The target is a ubiquitin-like domain-containing protein from the ryegrass Lolium multiflorum. Ubiquitin-like domains are small, compact folds in which a sheet of strands packs against a helix.

The target sequence is: MSDRQRVKEEADDGLITIKVQDTDRFRVSYTMRKTDRLQALIDFYYARKPSVTRGSGRFLVDGARMQGWKTPADFNMEDGDEVDVFTDLVGGGGSTTACSMPEQPE

The binder is a nanobody, a single antibody domain that grips mainly through three loops, CDR1, CDR2 and CDR3, held on a framework. Its residues are numbered sequentially along the chain.

The starting binder sequence is: DVQLQASGGGSVQAGGSLRLSCVASQNISDNYAMGWYRQVPGSQRERVALILNQREIFAGSVEGRFTISRDNAKNSIYLQMNNLKPEDSAVYYCRAGHGNVYWGQGTQVTVSS

In silico complex, binder last:
Amino acid sequence: MSDRQRVKEEADDGLITIKVQDTDRFRVSYTMRKTDRLQALIDFYYARKPSVTRGSGRFLVDGARMQGWKTPADFNMEDGDEVDVFTDLVGGGGSTTACSMPEQPE
Amino acid sequence: DVQLQASGGGSVQAGGSLRLSCVASQNISDNYAMGWYRQVPGSQRERVALILNQREIFAGSVEGRFTISRDNAKNSIYLQMNNLKPEDSAVYYCRAGHGNVYWGQGTQVTVSS
Repeated sequence: MSDRQRVKEEADDGLITIKVQDTDRFRVSYTMRKTDRLQALIDFYYARKPSVTRGSGRFLVDGARMQGWKTPADFNMEDGDEVDVFTDLVGGGGSTTACSMPEQPE
Repeated sequence: DVQLQASGGGSVQAGGSLRLSCVASQNISDNYAMGWYRQVPGSQRERVALILNQREIFAGSVEGRFTISRDNAKNSIYLQMNNLKPEDSAVYYCRAGHGNVYWGQGTQVTVSS
């Protein structure tokens, strides 16, 4: 079973730049090896967007659920490919997560 | 497995509009990642729009021109494409993801200048 599709044209070292976009139109790029675990990209996203609770995002690559223990090679990703992050609207605060305006209904 | 049937493609002049439809063979819910991808010959398929739990993501090139909607009662999603440009010409594919990923047949969109 060794005949996979042609390996992508990575005559290089396997470095790719991945474009990350979330549901708030936040965009960031992350460069990693195709053989590194995608957890690094996940951690980078949360570090760059601290307003999102760590672990609350759903990461999709080409529409498929992305697991941090997998690698870009596992998803046949190439340079310039995108990861979509869906943040959860029903986070802990209902209308707001921490509410800078406490609900002091007076 | 979920089967997807896309329709609504066609030819239109630049600046025109088209509405793509995609019907799923079984009930879909808001926790399905549904959306549209497009492909021109010789290129990889690229994401145009995704919807999951009433949140949306669009390719930057279509922001403000395209909208995506879901009607769970009809097991359908729609892509409203306004102010179409020649570079929007492609085969458009519907897809659904919930654990597994399912693809529909393509529908051709051709935008003439």

The site combines strand residues around Q21 to R25 and E82 to F86 with the loop around D62 to A64. It is rich in acids, has a few arginines, and offers F86 as a greasy patch. In the starting binder, CDR2 does most of the work: L50, L52 and I57 pack on F86, while R55 reaches several residues at once. In the framework, R47 pairs with the target's E82 and D84, E63 pairs with R25 and R27, and Y37 packs on D62. R95 in CDR3 reaches the backbone of D62 and G63. Every structure and every verdict here is a model's computed view of the interface, not a laboratory measurement. All substitutions are in the binder. A variant predicted to beat the parent sequence becomes the new parent; otherwise the parent stays as it is.

The first variant carries four CDR2 substitutions: I51Y, R55->P, I57->T and F58->K. In the parent, I51 only grazes the target's F86. R55 hydrogen-bonds to T23 and the backbone of T87, pairs with D24, and packs on T23, F86 and L89. I57 packs on Q21, D22, T23, D84 and F86, and the backbone of F58 hydrogen-bonds to Q21. When introduced into this binder, the four substitutions are predicted to impair binding to the target. The model no longer settles on a reliable placement, so no new contacts can be read. Threonine is smaller and more polar than isoleucine, which may weaken the greasy contact at 57, but the set cannot be untangled.

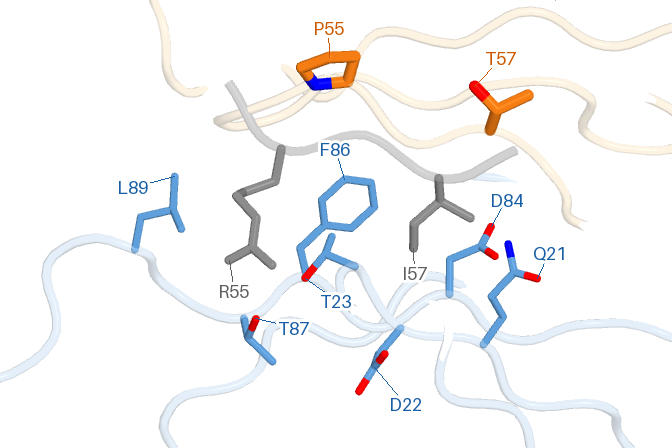
R55->P and I57->T in close-up, with the old side chains in gray, the new ones in orange and target residues including T23, D84 and F86 in blue. The close-ups each come from a single predicted structure, whose polar contacts are dashed; only those that persist from model to model count as bonds in the text.

The next variant pairs L50->P with R55->L, both in CDR2. L50 packs on the target's D84 and F86, and R55 makes the broad set of contacts just described. What this variant does to binding, relative to the parent sequence, is predicted to be to reduce it. Again the binder has no dependable position on the target. Proline restricts the backbone, so L50->P may disturb the loop's shape as well as its contacts.

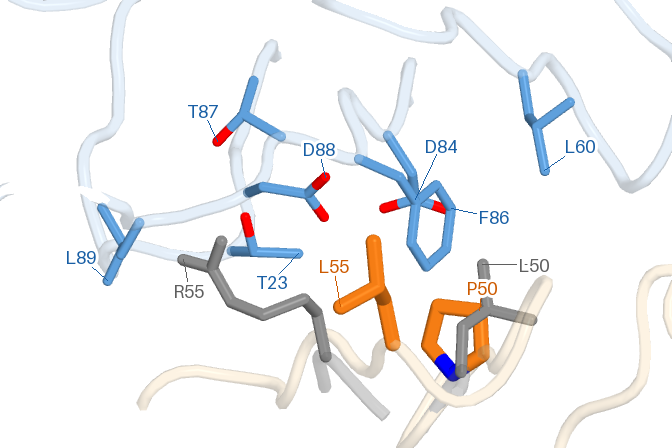
L50->P and R55->L beside target residues including T23, D84 and F86.

Four more CDR2 substitutions follow: L52->I, N53->D, R55->N and I57->K. L52 packs on the target's F86, N53 lies lightly against R58, and R55 and I57 hold the contacts already given. With these changes, the binder is expected to bind less tightly. The predicted placement is too uncertain to interpret. One plausible cost is I57->K, which puts a charged side chain where a greasy one packs on F86.

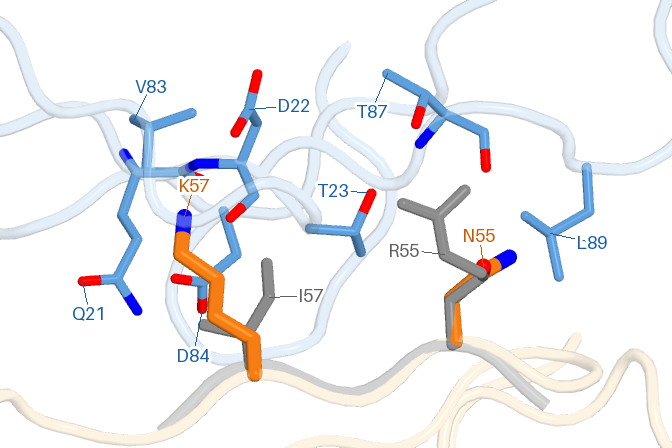
R55->N and I57->K near target residues including D22, T23, D84 and T87.

The next variant spans two loops, with L52->F and Q54->S in CDR2 and G97->V and G99->D in CDR3. L52 packs on the target's F86; the other three have no steady contact. Against the parent sequence, this combination is predicted to leave a better binder. F52 now packs on R58 and L60 as well as F86, and V97 packs on G63 and A64. S54 and D99 still touch nothing steadily. A33 gains packing on G63, while Y37 loses its hydrogen bond to that residue's backbone. The larger, aromatic F52 probably covers more of the target, though the four changes are not separated. All four enter the parent.

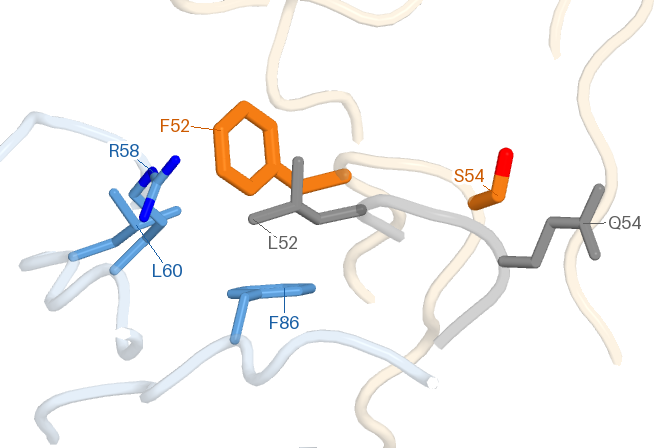
L52->F and Q54->S beside the target's R58, L60 and F86.

From this new parent, the next variant makes L50->R, F52->L and I57->M in CDR2 and R95->W in CDR3. L50 packs on the target's D84 and F86, F52 on R58, L60 and F86, and I57 on its five residues from Q21 to F86. R95 packs on D62 and hydrogen-bonds to its backbone. This variant's engagement with the target likely fades, and by a large margin. No trustworthy placement emerges. L50->R may contribute by replacing a greasy side chain with a charged one against F86.

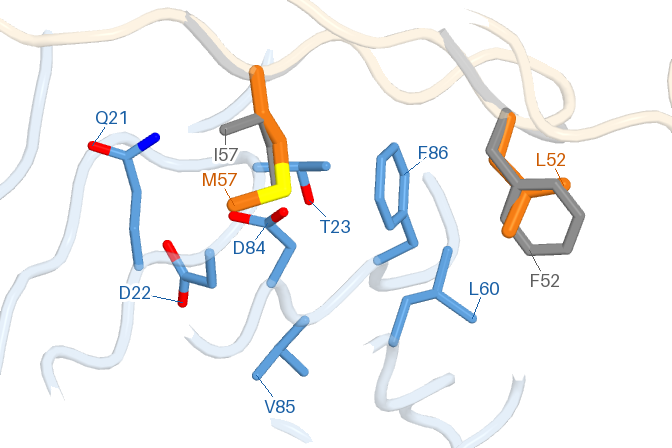
F52->L and I57->M near target residues including D22, L60, D84 and F86.

Two CDR2 substitutions come next, F52->H and R55->G. F52 packs on the target's R58, L60 and F86; R55 keeps its earlier contacts and also hydrogen-bonds to the backbone of D88. When introduced into this binder, the pair is predicted to impair binding severely. The interface can no longer be located with confidence. Histidine is more polar than phenylalanine and may suit the greasy part of this surface less well.

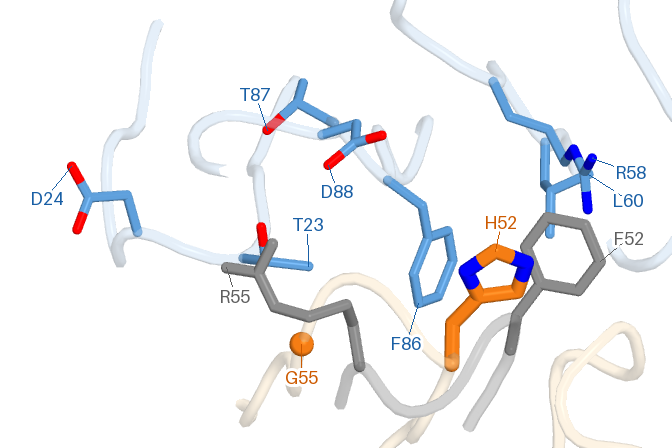
F52->H and R55->G beside target residues including T23, L60, F86 and D88.

The following variant changes CDR2 at four points: I51->G, F52->L, R55->T and I57->L. I51 grazes F86, and the other three are the loop's main contact residues. What this variant does to binding, relative to the parent sequence, is expected to be to reduce it greatly. The model finds no firm placement. Glycine makes a backbone more flexible, so I51->G may loosen the loop, but any of the four could be responsible.

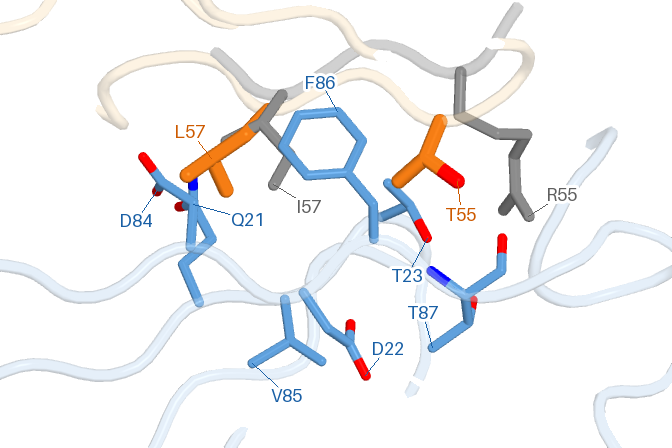
R55->T and I57->L near target residues including T23, D84, F86 and T87.

Another CDR2 set is F52->L, R55->F, I57->N and F58->Q. F52, R55 and I57 keep the contacts described above, and the backbone of F58 hydrogen-bonds to the target's Q21. With these substitutions, the binder is expected to bind much less tightly. Its position on the target becomes unresolved. Asparagine is polar, so I57->N probably gives up greasy contact with F86.

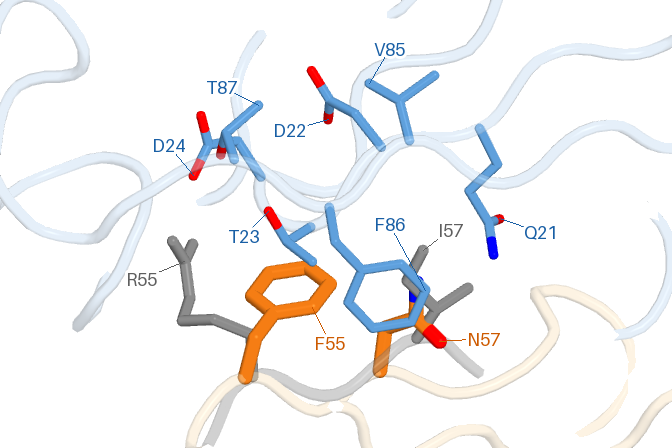
R55->F and I57->N beside target residues including Q21, T23, D24 and F86.

The next variant joins A33->S in CDR1 to R55->V, I57->L and F58->W in CDR2. A33 packs on the target's G63; the CDR2 residues have their familiar partners. Against the parent sequence, this set is predicted to leave a far poorer binder. No usable placement remains, and the old contacts do not single out a cause. I57->L is a mild change in character, yet it appears here in a second failing combination.

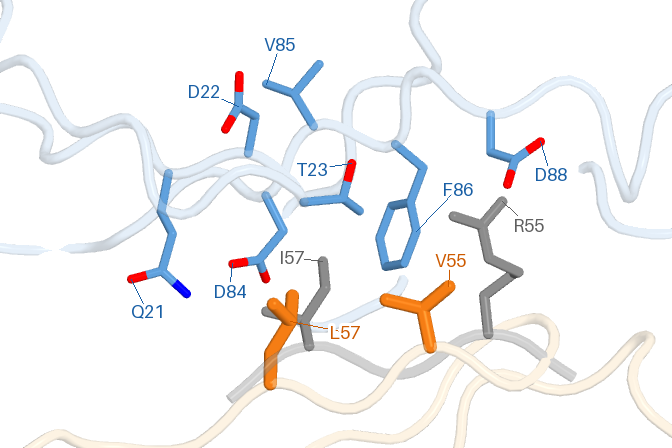
R55->V and I57->L near target residues including Q21, T23, D84 and F86.

Two neighbors in CDR2 change next, R55->G and E56->A. R55 has the richest set of contacts in the loop, including its charge pair with the target's D24, while E56 only grazes T23 and F86. This variant's engagement with the target likely intensifies. G55 and A56 make only light contact, and the binder shifts its position. The contacts do not explain a gain after such a loss, although removing the negative E56 from an acidic surface may help. R55->G also occurs in the failing variant with F52->H, so its effect depends on what accompanies it. Both substitutions enter the parent.

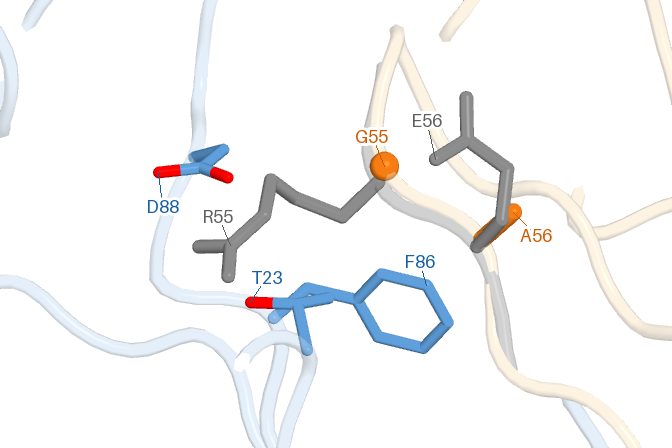
R55->G and E56->A beside the target's T23, F86 and D88.

The next variant makes D30->E in CDR1 and F52->W in CDR2. D30 has no steady contact, while F52 in the shifted parent packs on the target's R58, L60, R65 and F86. When introduced into this binder, the pair is predicted to impair binding strongly. W52 packs on the same four residues, but the binder moves, and A33 loses its packing on G63 and Y37 its hydrogen bond to D62. Tryptophan is larger than phenylalanine and may force that shift.

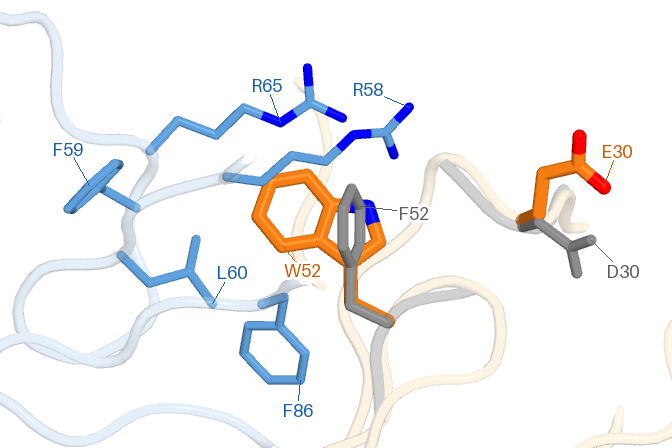
D30->E and F52->W near target residues including R58, L60, R65 and F86.

Four scattered substitutions follow: N31->Y in CDR1, L50->Y and N53->D in CDR2, and V97->Q in CDR3. The backbone of N31 hydrogen-bonds to the target's R65, L50 packs on D84 and F86, N53 grazes D88, and V97 packs on G63 and A64. What this variant does to binding, relative to the parent sequence, is predicted to be to reduce it. Yet Y50 adds packing on L60 and a hydrogen bond to D84, while Y31 and Q97 keep the old contacts. The likeliest flaw is D53, whose negative charge sits close to that of D88.

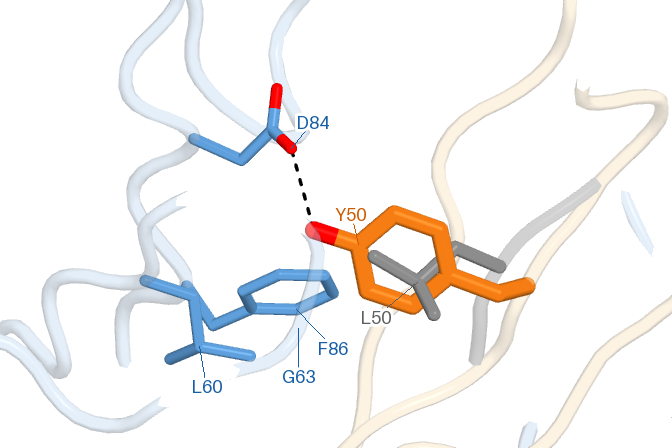
L50->Y beside the target's L60, G63, D84 and F86.

The next variant combines D30->S in CDR1 with F52->L and N53->Q in CDR2. D30 has no steady contact, F52 packs on the target's R58, L60, R65 and F86, and N53 grazes D88. With these substitutions, the binder is expected to bind much less tightly. The model cannot place it securely. Leucine lacks the broad aromatic ring of F52, which may cost coverage here.

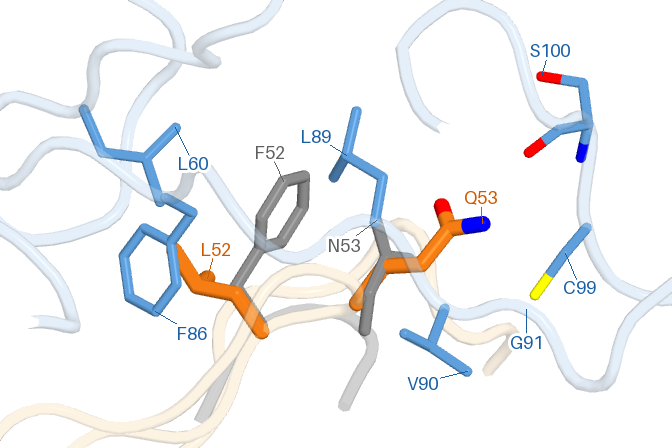
F52->L and N53->Q near target residues including L60, F86, L89 and V90.

Next come F52->L, S54->I and I57->F in CDR2, with R95->N in CDR3. F52 and I57 are central packing residues, S54 grazes the target's D88 and V90, and R95 pairs with D62 and hydrogen-bonds to its backbone. Against the parent sequence, this variant is predicted to be a far poorer binder. Its placement is not dependable. The bulkier phenylalanine at 57 may fit poorly among the five residues that I57 touches, but the combination hides each effect.

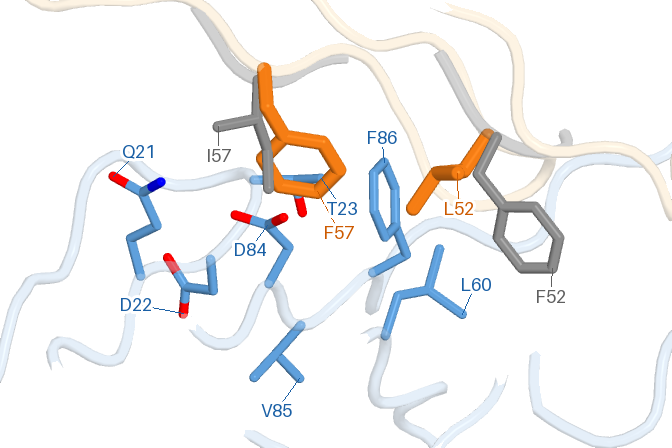
F52->L and I57->F beside target residues including D22, L60, D84 and F86.

The following variant makes A56->M in CDR2 and R95->E in CDR3. A56 grazes the target's T23 and F86, and R95 pairs with D62. This variant's engagement with the target likely fades, and sharply. No secure interface is predicted. R95->E swaps a positive charge for a negative one beside the acidic D62, so repulsion is a reasonable suspect.

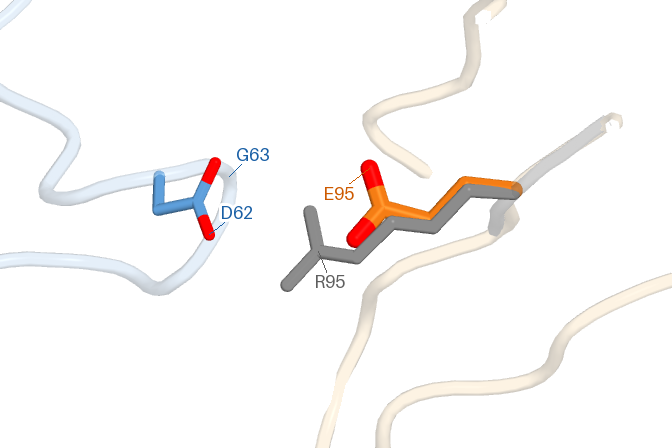
R95->E near the target's D62 and G63.

Three substitutions come next: N53->Q and G55->P in CDR2 and H98->F in CDR3. All three positions touch the target lightly, N53 at D88, G55 at T23, F86 and D88, and H98 at R65. When introduced into this binder, they are predicted to impair binding severely. The model loses its confident placement. Glycine is the most flexible residue and proline the most restricted, so G55->P may distort the loop.

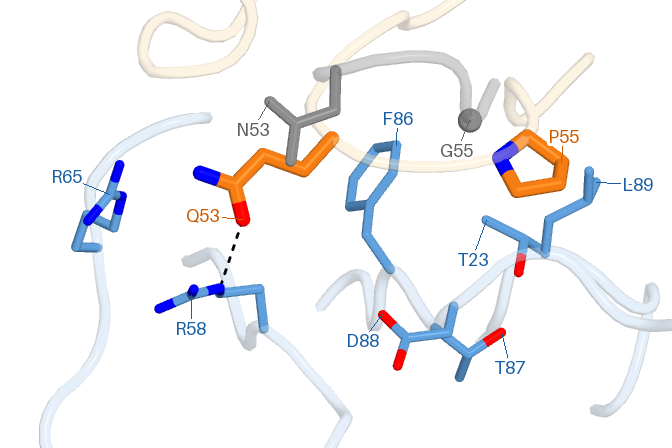
N53->Q and G55->P beside target residues including T23, R65, F86 and D88.

The next variant makes N31->D and M34->L in CDR1 and N53->Y and F58->Y in CDR2. The backbone of N31 hydrogen-bonds to the target's R65, M34 has no steady contact, N53 grazes D88, and F58 grazes R27. What this variant does to binding, relative to the parent sequence, is predicted to be to improve it. The backbone of Y58 now hydrogen-bonds to R27, but D31 only grazes R65, and Y53 and L34 have no steady contact. These mixed contacts do not fully explain the gain, though an acid at 31 suits the positive charge of R65. All four substitutions enter the parent.

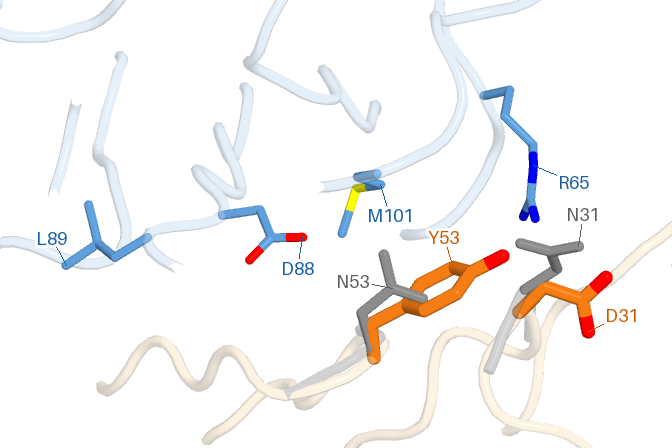
N31->D and N53->Y near target residues including R65, D88 and L89.

Two substitutions follow, A33->G in CDR1 and F52->I in CDR2. A33 packs on the target's G63, and F52 on R58, L60, R65 and F86. With them, the binder is expected to bind much less tightly. A reliable position is again missing. Both new side chains are smaller, so lost packing is a plausible cause.

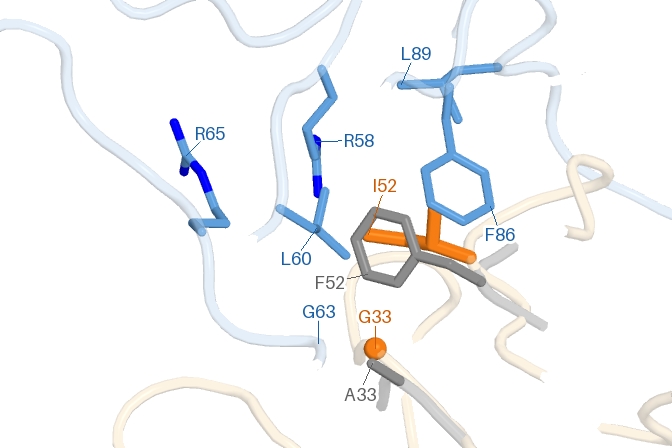
A33->G and F52->I beside target residues including R58, L60, G63 and F86.

The next variant changes CDR3 at three positions: R95->N, H98->R and V101->A. R95 packs on and pairs with the target's D62 and hydrogen-bonds to its backbone, while H98 and V101 have no steady contact. Against the parent sequence, the trio is predicted to leave a better binder. The binder shifts, and N95 packs on G63 and hydrogen-bonds to its backbone. R98 and A101 make light contacts. Y37 packs on D62 and regains its hydrogen bond to the backbone of G63, and the backbone of D31 bonds to R58. In exchange, A33 releases G63 and F52 releases L60. The smaller, uncharged asparagine may suit a close approach to G63, though the three changes remain unseparated. All three are kept.

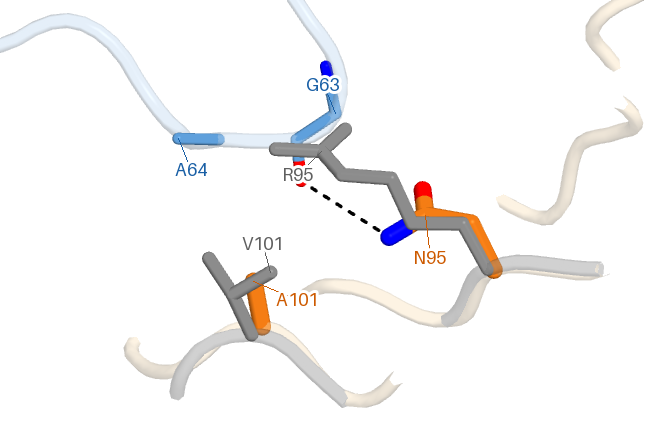
R95->N and V101->A near the target's G63 and A64.

This parent sequence is the overall best design, predicted to bind far better than the starting binder.

The best binder sequence is: DVQLQASGGGSVQAGGSLRLSCVASQNISDDYALGWYRQVPGSQRERVALIFYSGAIYAGSVEGRFTISRDNAKNSIYLQMNNLKPEDSAVYYCNAVRDNAYWGQGTQVTVSS

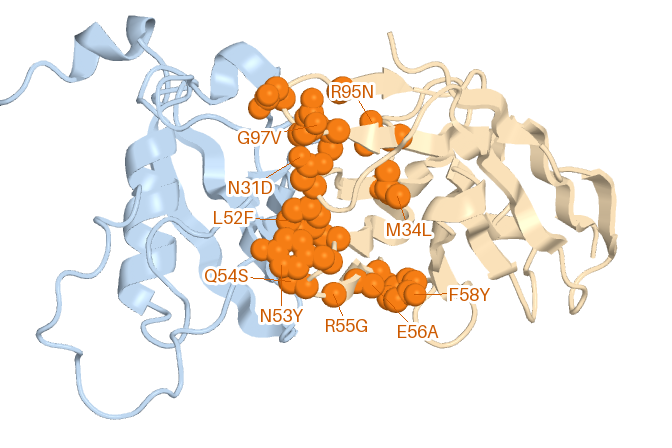
The whole complex, with the target in pale blue, the binder in pale orange and the side chains that differ from the starting binder as orange spheres.

The predictions favor a binder that meets this target with a greasy center and well-placed charges around it. At the center, L50, F52 and I57 all pack on F86. Position 52 favors phenylalanine: leucine, isoleucine, histidine and tryptophan appear only in losing variants once F52 is in place. Leucine at 50 and isoleucine at 57 are also safest to keep, since every replacement tried there accompanies a loss, though never alone.

Around that center, charge should complement the target. In the framework, R47 pairs with E82 and D84, R45 with D62, and E63 with R25; these residues are never varied, so their importance is inferred from contacts alone. In CDR3, D99 pairs with R65 in the best design, V97 packs on L60, A64 and R65, and N95 holds G63 beside the framework's Y37 and W103. Asparagine at 95 also appears in a losing combination, so it is favored only in the right company. At 53, tyrosine hydrogen-bonds to D88 in the best design.

What to avoid follows the same logic: a negative charge near D62 or D88, a charged side chain against F86, and proline at 50 or 55, each a suspect rather than a proven cause. The last lesson is about counting contacts. R55 touches more of the target than any other starting CDR residue, yet the predictions favor glycine there, alongside alanine at 56. A rich set of contacts does not make a residue indispensable.